User: The target is a DUF5615 domain-containing protein: MSSLRLRADVHISPLTVAALRLQGYDIVRTTDFLPATAADAEILELARVEGQVILTQDLDFSLLVALNNYGLPSLITLRLSSARPDVVAQRLLDVLLTVETELTEGAAITISDDSVRVRKLPIR

The starting minibinder is: MSEEERRRILRILKNELARIYHDYVIFPEGYEYIPEPGGPPPPPRPPMSEEEVEFLRDMLRRLLRMLQ

Folding the sequences together gives this model.
Amino acid sequence: MSSLRLRADVHISPLTVAALRLQGYDIVRTTDFLPATAADAEILELARVEGQVILTQDLDFSLLVALNNYGLPSLITLRLSSARPDVVAQRLLDVLLTVETELTEGAAITISDDSVRVRKLPIR
Amino acid sequence: MSEEERRRILRILKNELARIYHDYVIFPEGYEYIPEPGGPPPPPRPPMSEEEVEFLRDMLRRLLRMLQ
């Protein structure tokens, strides 16, 4: 069982979240603990305090983490050509097996259809 | 132009510049992991100069303030 704790942004399909949970990941959705209108900065701070990795489909979290030189939380940004929850979940499951240490230590990663980019936080 | 339309245009511009920031500042050359063994490495991207990075960062900070 992975020690990673994930927080899925509002745009991540609930079916993707369910698929990861079935594989034993500790994953929650942002709307489970914050109103849907919560600012990205509030989501970042909650994830940092709770030791969670943010899972998102947009670049706003990585932009904020980079501009503010944050060392945590770790980020997973999806840039996939398919939005199908089963395709997204399978890609995530494949990648998470290889980057658990980096995500635990503080990293920004971007997952594309055929590549993974990894950068240790903070971004200087 | 309405305030809603203006904010939509600013958000589009911010998103375009955030993509450039991601590709050239956050993940410059050397930060890629290729999941498929034996595949060719991706072609290198030309680096962005420090002056260009500073200009892009300033524009993004301004856009974020305008969108608050």
């Amino acid at each position: 069982m992975s020690s990673l704790r994930l927080r899925a942004d509002v745009h991540i399909s609930p079916l993707t979240v369910a698929a990861l949970r079935l594989q034993g990941y500790d994953i929650v959705r942002t709307t489970d603990f914050l109103p849907a209108t919560a600012a990205d900065a509030e989501i970042l701070e909650l994830a940092r305090v709770e030791g969670q990795v943010i899972l998102t489909q947009d670049l706003d979290f990585s932009l904020l983490v980079a501009l503010n030189n944050y060392g945590l939380p770790s980020l997973i940004t999806l840039r996939l050509s398919s939005a199908r929850p089963d395709v997204v979940a399978q890609r995530l499951l494949d990648v998470l097996l290889t980057v658990e240490t980096e995500l635990t230590e503080g990293a920004a990663i971007t997952i594309s259809d055929d590549s993974v980019r990894v950068r240790k936080l903070p971004i200087r | 132009m309405s305030e809603e339309e203006r904010r939509r245009i600013l958000r589009i511009l911010k998103n375009e510049l955030a993509r450039i920031y991601h590709d050239y500042v956050i993940f410059p050359e050397g930060y890629e992991y290729i999941p498929e063994p034996g595949g060719p490495p991706p072609p290198p991207r030309p680096p962005m100069s420090e002056e260009e990075v500073e200009f892009l960062r300033d524009m993004l900070r301004r856009l974020l303030r305008m969108l608050q």

Where do they meet?

Expert: The binder's first helix lies against target Leu59, Leu63 and Leu67, with binder His22 and Asp23 reaching target Arg79. Binder Phe27 rests on the target strands spanning Ala108 to Arg119, a short binder strand pairs with the backbone at target Val116, and the second helix adds contacts with target Leu63 and Leu67. All structures and effects here are predicted, and none is measured.

User: What does Tyr33Met do in the binder's strand?

Expert: It is predicted to stabilize the complex. Methionine keeps tyrosine's packing and backbone hydrogen bond with target Val116 and also reaches target Val99 and Val118. A flexible, nonpolar chain probably fits among these valines more easily than a ring. This becomes the best design so far.

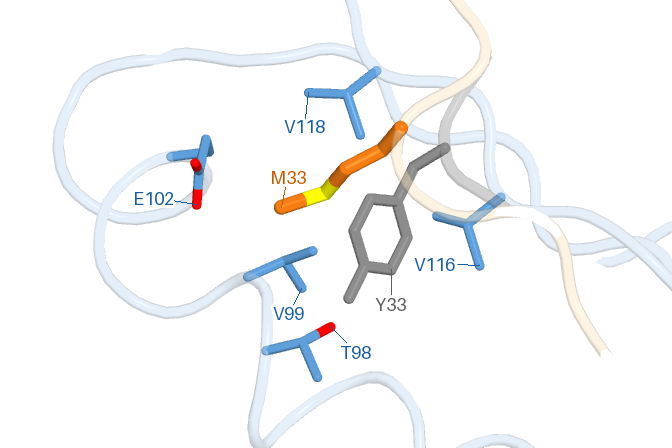
Tyr33Met near target Val99, Val116 and Val118, with the old side chain gray, the new one orange and target residues blue. The close-ups each come from a single predicted structure, whose polar contacts are dashed; the description keeps to bonds found in a majority of the models.

User: And Pro35Asp, in the following loop?

Expert: Predicted stability is essentially unchanged, so the edit is not kept. Proline grazes target Asp114, and aspartate only brushes that residue and target Ser115, finding no partner for its charge.

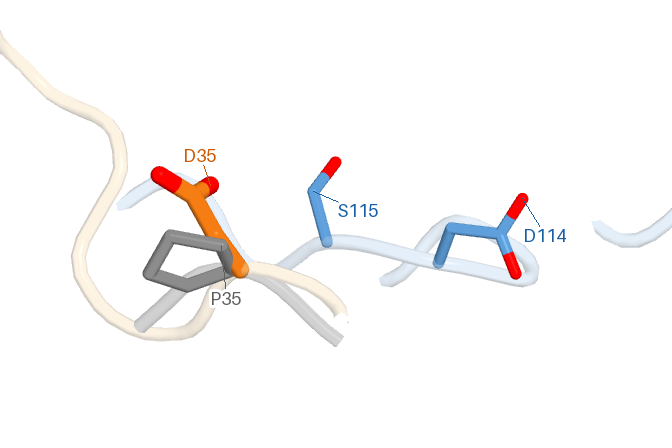
Pro35Asp beside target Asp114 and Ser115.

User: What about Ile26Tyr, at the end of the first helix?

Expert: This is predicted to destabilize the complex greatly. Isoleucine sits against target Ser62, Ala66 and Ile123. Tyrosine adds contacts with target Ala108 and Arg119, but binder Tyr21 leaves target Leu63 and binder His22 loses its hydrogen bond to target Arg79. The larger ring may shift the helix.

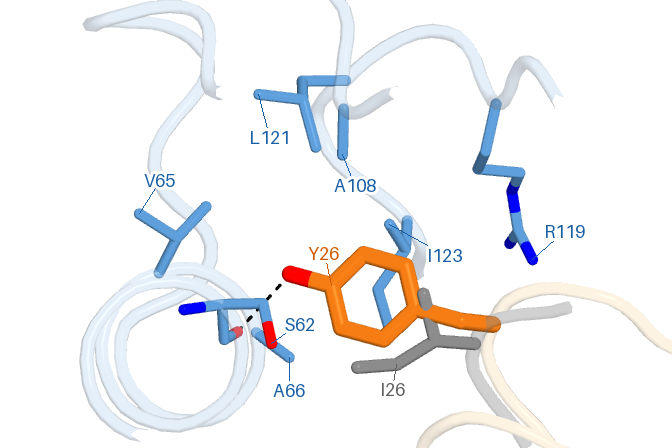
Ile26Tyr among target Ser62, Ala66, Ala108, Arg119 and Ile123.

User: How does Arg19Glu + Tyr31Gly + Met33Trp + Glu36Ile fare?

Expert: Strong destabilization is predicted. Binder Glu19 gains a salt bridge to target Arg79, while Ile36 trades one with target Arg91 for packing. Gly31 loses its hold on target Val118 and Arg119, and Trp33 leaves the target valines for Arg117. Lost strand pairing plausibly outweighs the gains.

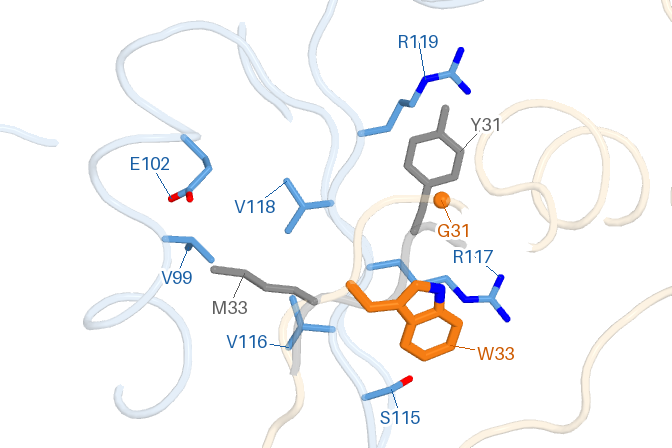
Met33Trp and Tyr31Gly along target Val116 to Arg119.

User: And Tyr21Met + Phe27Gln + Glu32Tyr + Met33Ile?

Expert: The candidate is predicted to destabilize the complex severely, and no reliable binding arrangement emerges. It replaces the rings that cover target Leu63 and the target strands. Making binder position 27 polar may be costly, but the four effects cannot be separated.

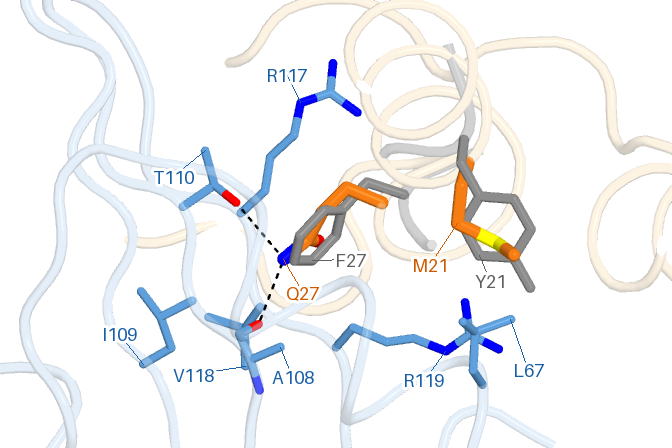
Phe27Gln and Tyr21Met with target Leu67, Ala108, Thr110 and Arg117.

User: What happens with Glu32Gly alone, in the strand?

Expert: A large predicted destabilization follows. Glutamate lies against target Arg117, whereas glycine takes over the backbone bond to target Val118 from binder Tyr31. Binder Ile34 likewise replaces Met33 in bonding to target Val116. The pairing slips by one residue, perhaps because the glutamate side chain helps align it.

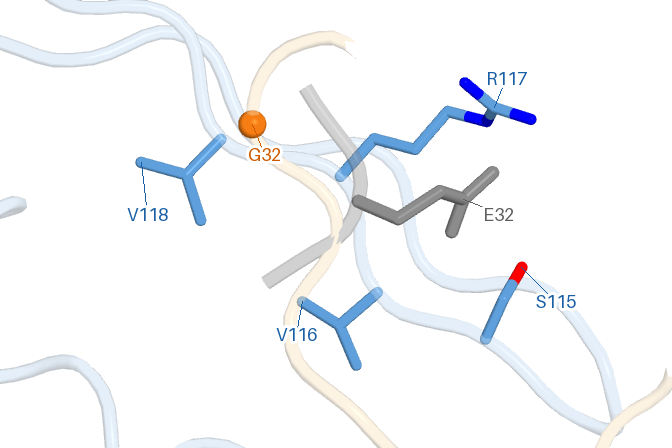
Glu32Gly beside target Ser115 to Val118.

User: What of Arg19Glu + His22Phe + Phe27His + Ile34Phe?

Expert: These edits are predicted to destabilize the complex sharply, leaving the binder's placement uncertain. Phenylalanine cannot make binder His22's hydrogen bonds to target Arg79 and Thr110, and histidine at 27 offers the target strands a more polar ring. Either could contribute.

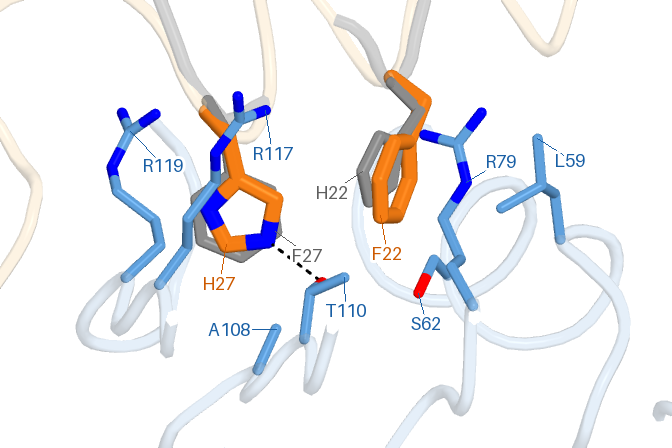
Phe27His and His22Phe with target Leu59, Arg79, Thr110 and Arg117.

User: And His22Leu + Tyr31Gly + Glu32Gly + Glu36Ile?

Expert: The prediction is a heavily destabilized complex, with no trustworthy structure to inspect. Leucine lacks histidine's hydrogen-bonding groups, and two adjacent glycines may loosen the binder segment that meets target Arg117 to Arg119.

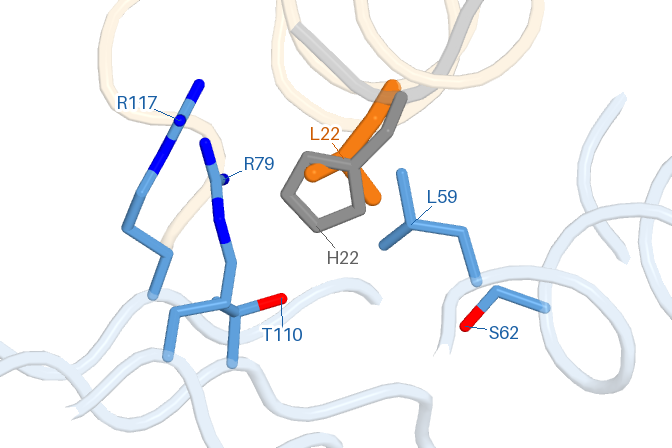
His22Leu with target Leu59, Arg79 and Thr110.

User: How about Phe27Tyr + Tyr31Phe + Arg57Leu + Leu60Val?

Expert: This too is predicted to destabilize the complex greatly. The binder has no dependable position, so the cause is unclear. The edits add a hydroxyl to the closely packed ring at 27, remove one near target Arg119, and shorten second-helix side chains that touch target Leu67 and Leu63.

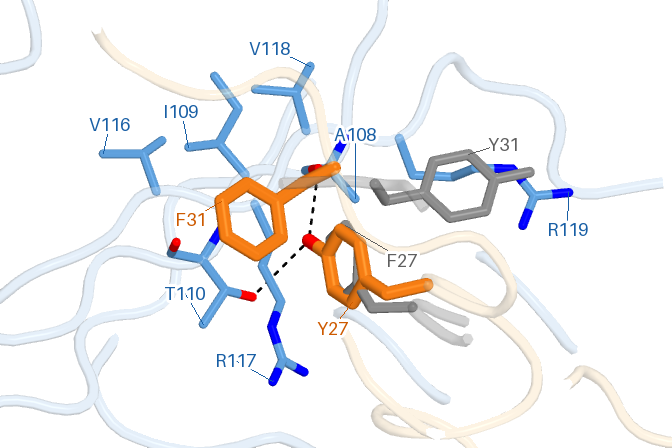
Phe27Tyr and Tyr31Phe with target Ala108 to Thr110 and Val116 to Arg119.

User: What does Arg19Glu + Pro35Asp + Glu36Ile + Pro40Arg do?

Expert: It is predicted to stabilize the complex and becomes the best design so far. In the first helix, Glu19 keeps contact with target Leu59 and adds a salt bridge to target Arg79. In the loop, Asp35 takes over Glu36's salt bridge to target Arg91 and bonds to the backbone of target Asp114. Ile36 packs against both, while Arg40 only skims Asp114. Binder Met33 loses its packing with target Val99 and Val118.

Since Pro35Asp alone makes no difference, aspartate may need position 36 to release the arginine, but no single edit can take the credit.

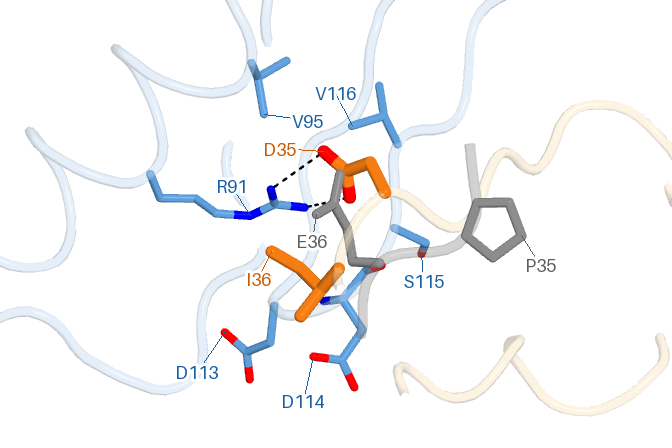
Glu36Ile and Pro35Asp near target Arg91 and Asp114.

User: On that background, what does His22Leu do by itself?

Expert: It is predicted to destabilize the complex. Leucine still touches target Leu59 and Arg79, but loses the hydrogen bonds to target Arg79 and Thr110 and the packing with Thr110 and Arg117. This partly polar spot seems to need more than hydrophobic bulk.

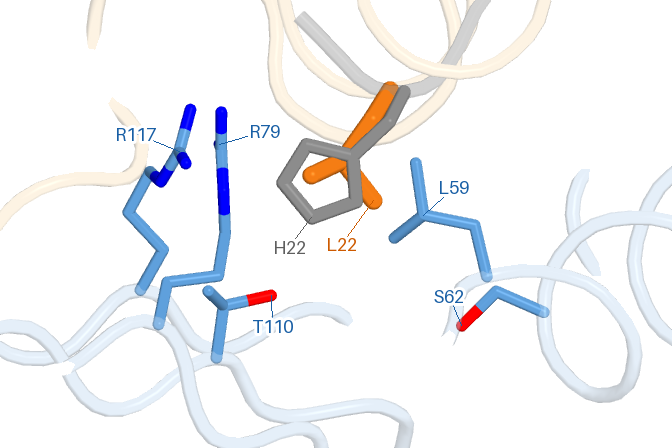
His22Leu among target Leu59, Arg79, Thr110 and Arg117.

User: And Glu32Asp + Asp35Glu + Pro42Ile + Arg57His?

Expert: Marked destabilization is predicted, a large setback. Binder Asp32 gives up target Ser115 and Arg117 for the backbone of Val118, displacing the usual strand pairing, and Glu35 loses target Arg91 and Asp114. New packing by binder Ile42 does not compensate. Both acidic swaps preserve charge, so length may matter too.

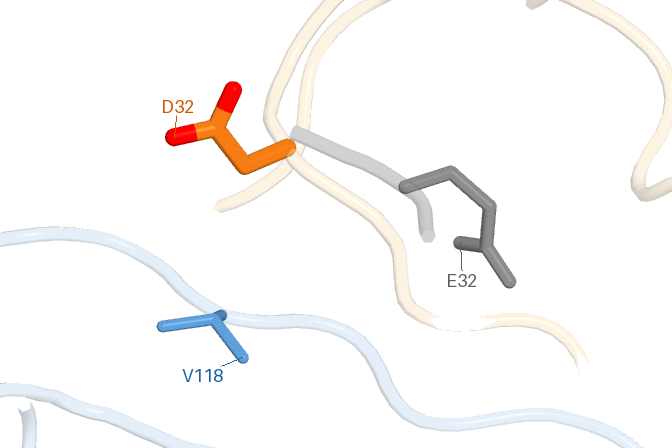
Glu32Asp near target Val118, with the old binder laid onto the new pose.

User: What about Glu19Met + Tyr31Ile + Glu32Pro + Arg40Asn?

Expert: The combination is predicted to destabilize the complex. Binder Met19 cannot form the salt bridge to target Arg79. New backbone hydrogen bonds reach target Arg117, but its salt bridges with binder positions 23 and 32 disappear, as does Asp35's with target Arg91. Lost charge pairing is a plausible cause.

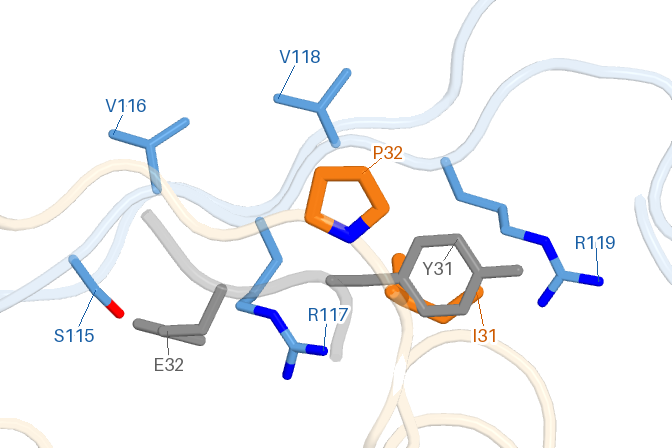
Tyr31Ile and Glu32Pro along target Ser115 to Arg119.

User: And His22Val + Tyr31Gly + Arg45Tyr + Met66Leu?

Expert: The complex is predicted to be strongly destabilized. Binder Val22 retains only target Leu59, and Gly31 lets go of target Val118 and Arg119. Tyr45 removes a positive charge near target Arg117, but any benefit appears swamped. Binder position 66 makes no lasting contact either way.

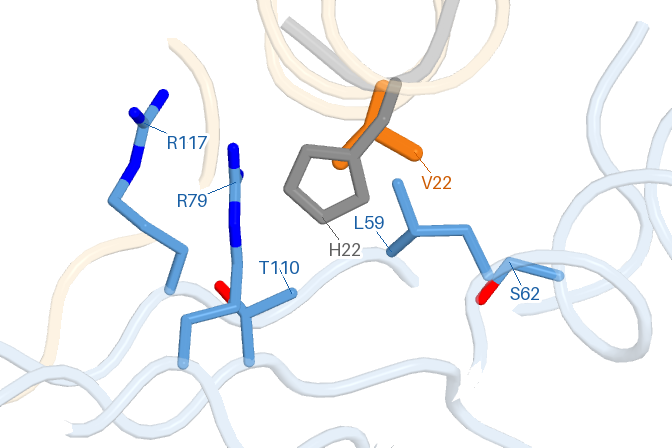
His22Val with target Leu59, Arg79 and Thr110.

User: How does Asn15Gln + Glu32Arg + Met33Arg + Gly39Gln fare?

Expert: It is predicted to destabilize the complex substantially. Binder Arg32 leaves target Arg117, possibly repelled, and pairs with target Glu102. Arg33 loses the backbone bond to target Val116, and Asp35 loses both its partners. The glutamines add little, with Gln15 grazing target Leu59 and Gln39 resting on target Asp114.

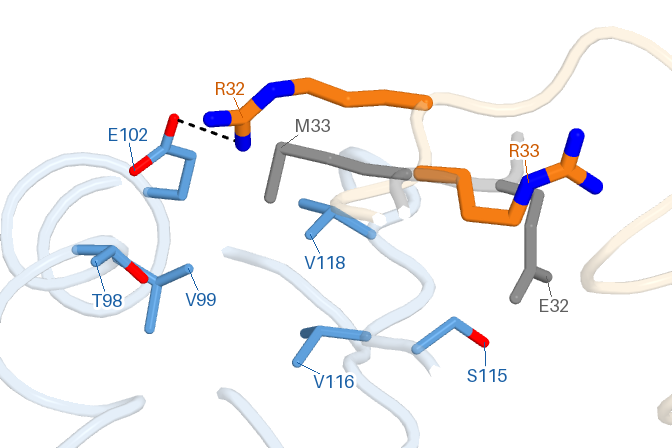
Glu32Arg and Met33Arg near target Glu102, Ser115 and Val118, with the old binder laid onto the new pose.

User: What of His22Asn + Asp23Ile + Tyr31Phe + Arg57Glu?

Expert: Severe destabilization is predicted, without a credible docked structure. Isoleucine cannot keep binder Asp23's salt bridges to target Arg79 and Arg117, and asparagine offers less packing surface than histidine. Both are suspects, though neither is isolated.

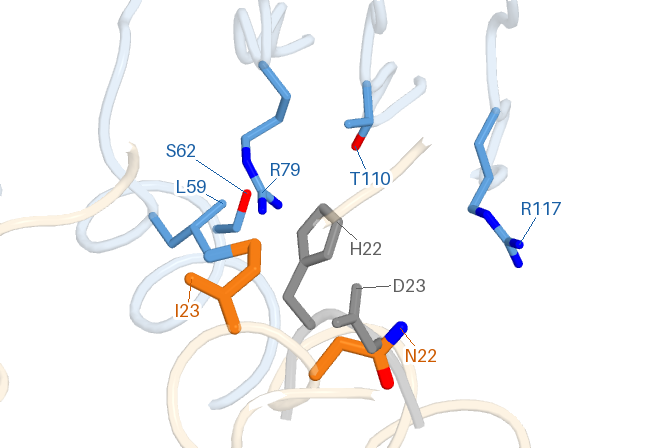
His22Asn and Asp23Ile with target Arg79, Thr110 and Arg117.

User: And Pro37Glu, in the loop?

Expert: This edit is predicted to destabilize the complex. Neither residue holds a contact with the target, so there is no direct explanation. Binder Ile36 loses target Arg91 while Met33 regains target Val118, hinting that proline shapes the loop.

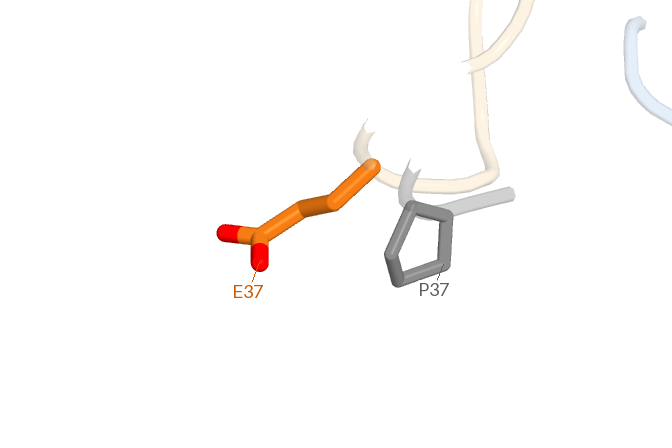
Pro37Glu, with no target residue close enough to be drawn.

User: What does Glu19Leu + Phe27Gln + Glu32Asp + Ile34Tyr do?

Expert: It is predicted to destabilize the complex greatly. Binder Gln27 hydrogen-bonds to target Ala108 but keeps only Arg117 from phenylalanine's broad packing. Leu19 and Asp32 lose their salt bridges to the target arginines. A new hydrogen bond from Tyr34 to target Glu102 apparently cannot offset this.

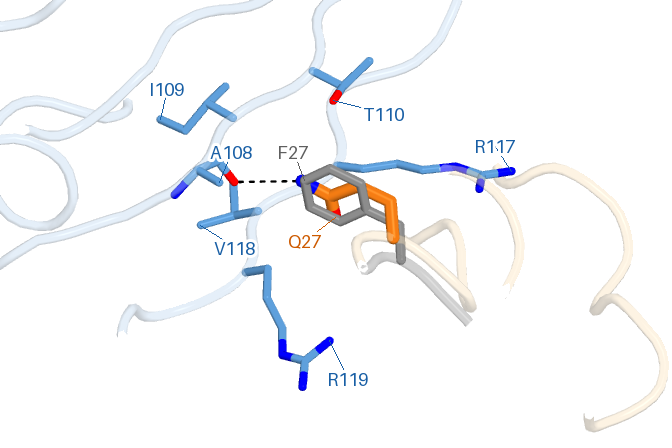
Phe27Gln with target Ala108 to Thr110 and Arg117 to Arg119.

User: And His22Val + Asp23Glu + Tyr31Ile + Arg40Lys?

Expert: A large destabilization is predicted. Binder Val22 and Glu23 both lose target Arg79, Ile31 loses the backbone bond to target Val118, and Lys40 has no stable contact. The first helix gains packing on target Leu63 and Ala66, seemingly a poor exchange for those polar links.

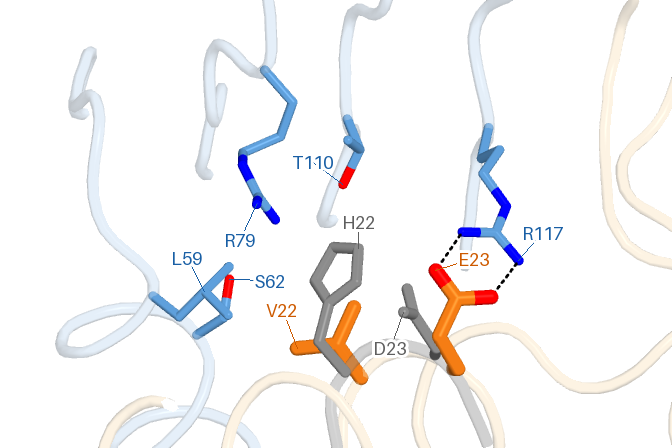
His22Val and Asp23Glu with target Leu59, Arg79 and Arg117.

User: Which design is best overall?

Expert: The one carrying Arg19Glu + Tyr33Met + Pro35Asp + Glu36Ile + Pro40Arg. It is predicted to form a far more stable complex than the starting design, with a confidently modelled interface.

Its sequence is: MSEEERRRILRILKNELAEIYHDYVIFPEGYEMIDIPGGRPPPPRPPMSEEEVEFLRDMLRRLLRMLQ

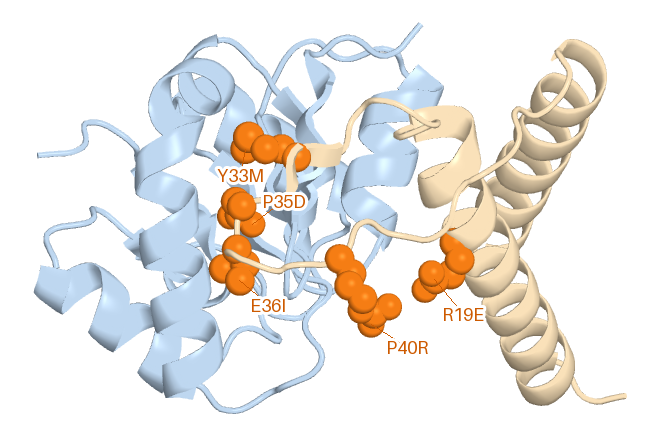
The whole final complex, with the target pale blue, the binder pale orange and side chains that differ from the start as orange spheres.

User: What does this target want from a binder?

Expert: The predictions favor acidic side chains facing the target's arginines: binder Glu19 and Asp23 at Arg79, Asp23 and Glu32 at Arg117, and Asp35, alongside Ile36, at Arg91. They also favor a histidine at binder position 22 that both packs and hydrogen-bonds, a compact hydrophobic residue at 26, phenylalanine at 27, and Tyr31 and Met33 paired with the target's strand.

Single edits argue against tyrosine at 26, leucine at 22, glycine at 32 and glutamate in place of Pro37. The evidence for positions 19, 23, 27, 31 and 36, and for a benefit at 35, comes from combined edits and is less certain. Overall, the predictions disfavor extra contacts gained by shifting the strand pairing or giving up the polar network around target Arg79.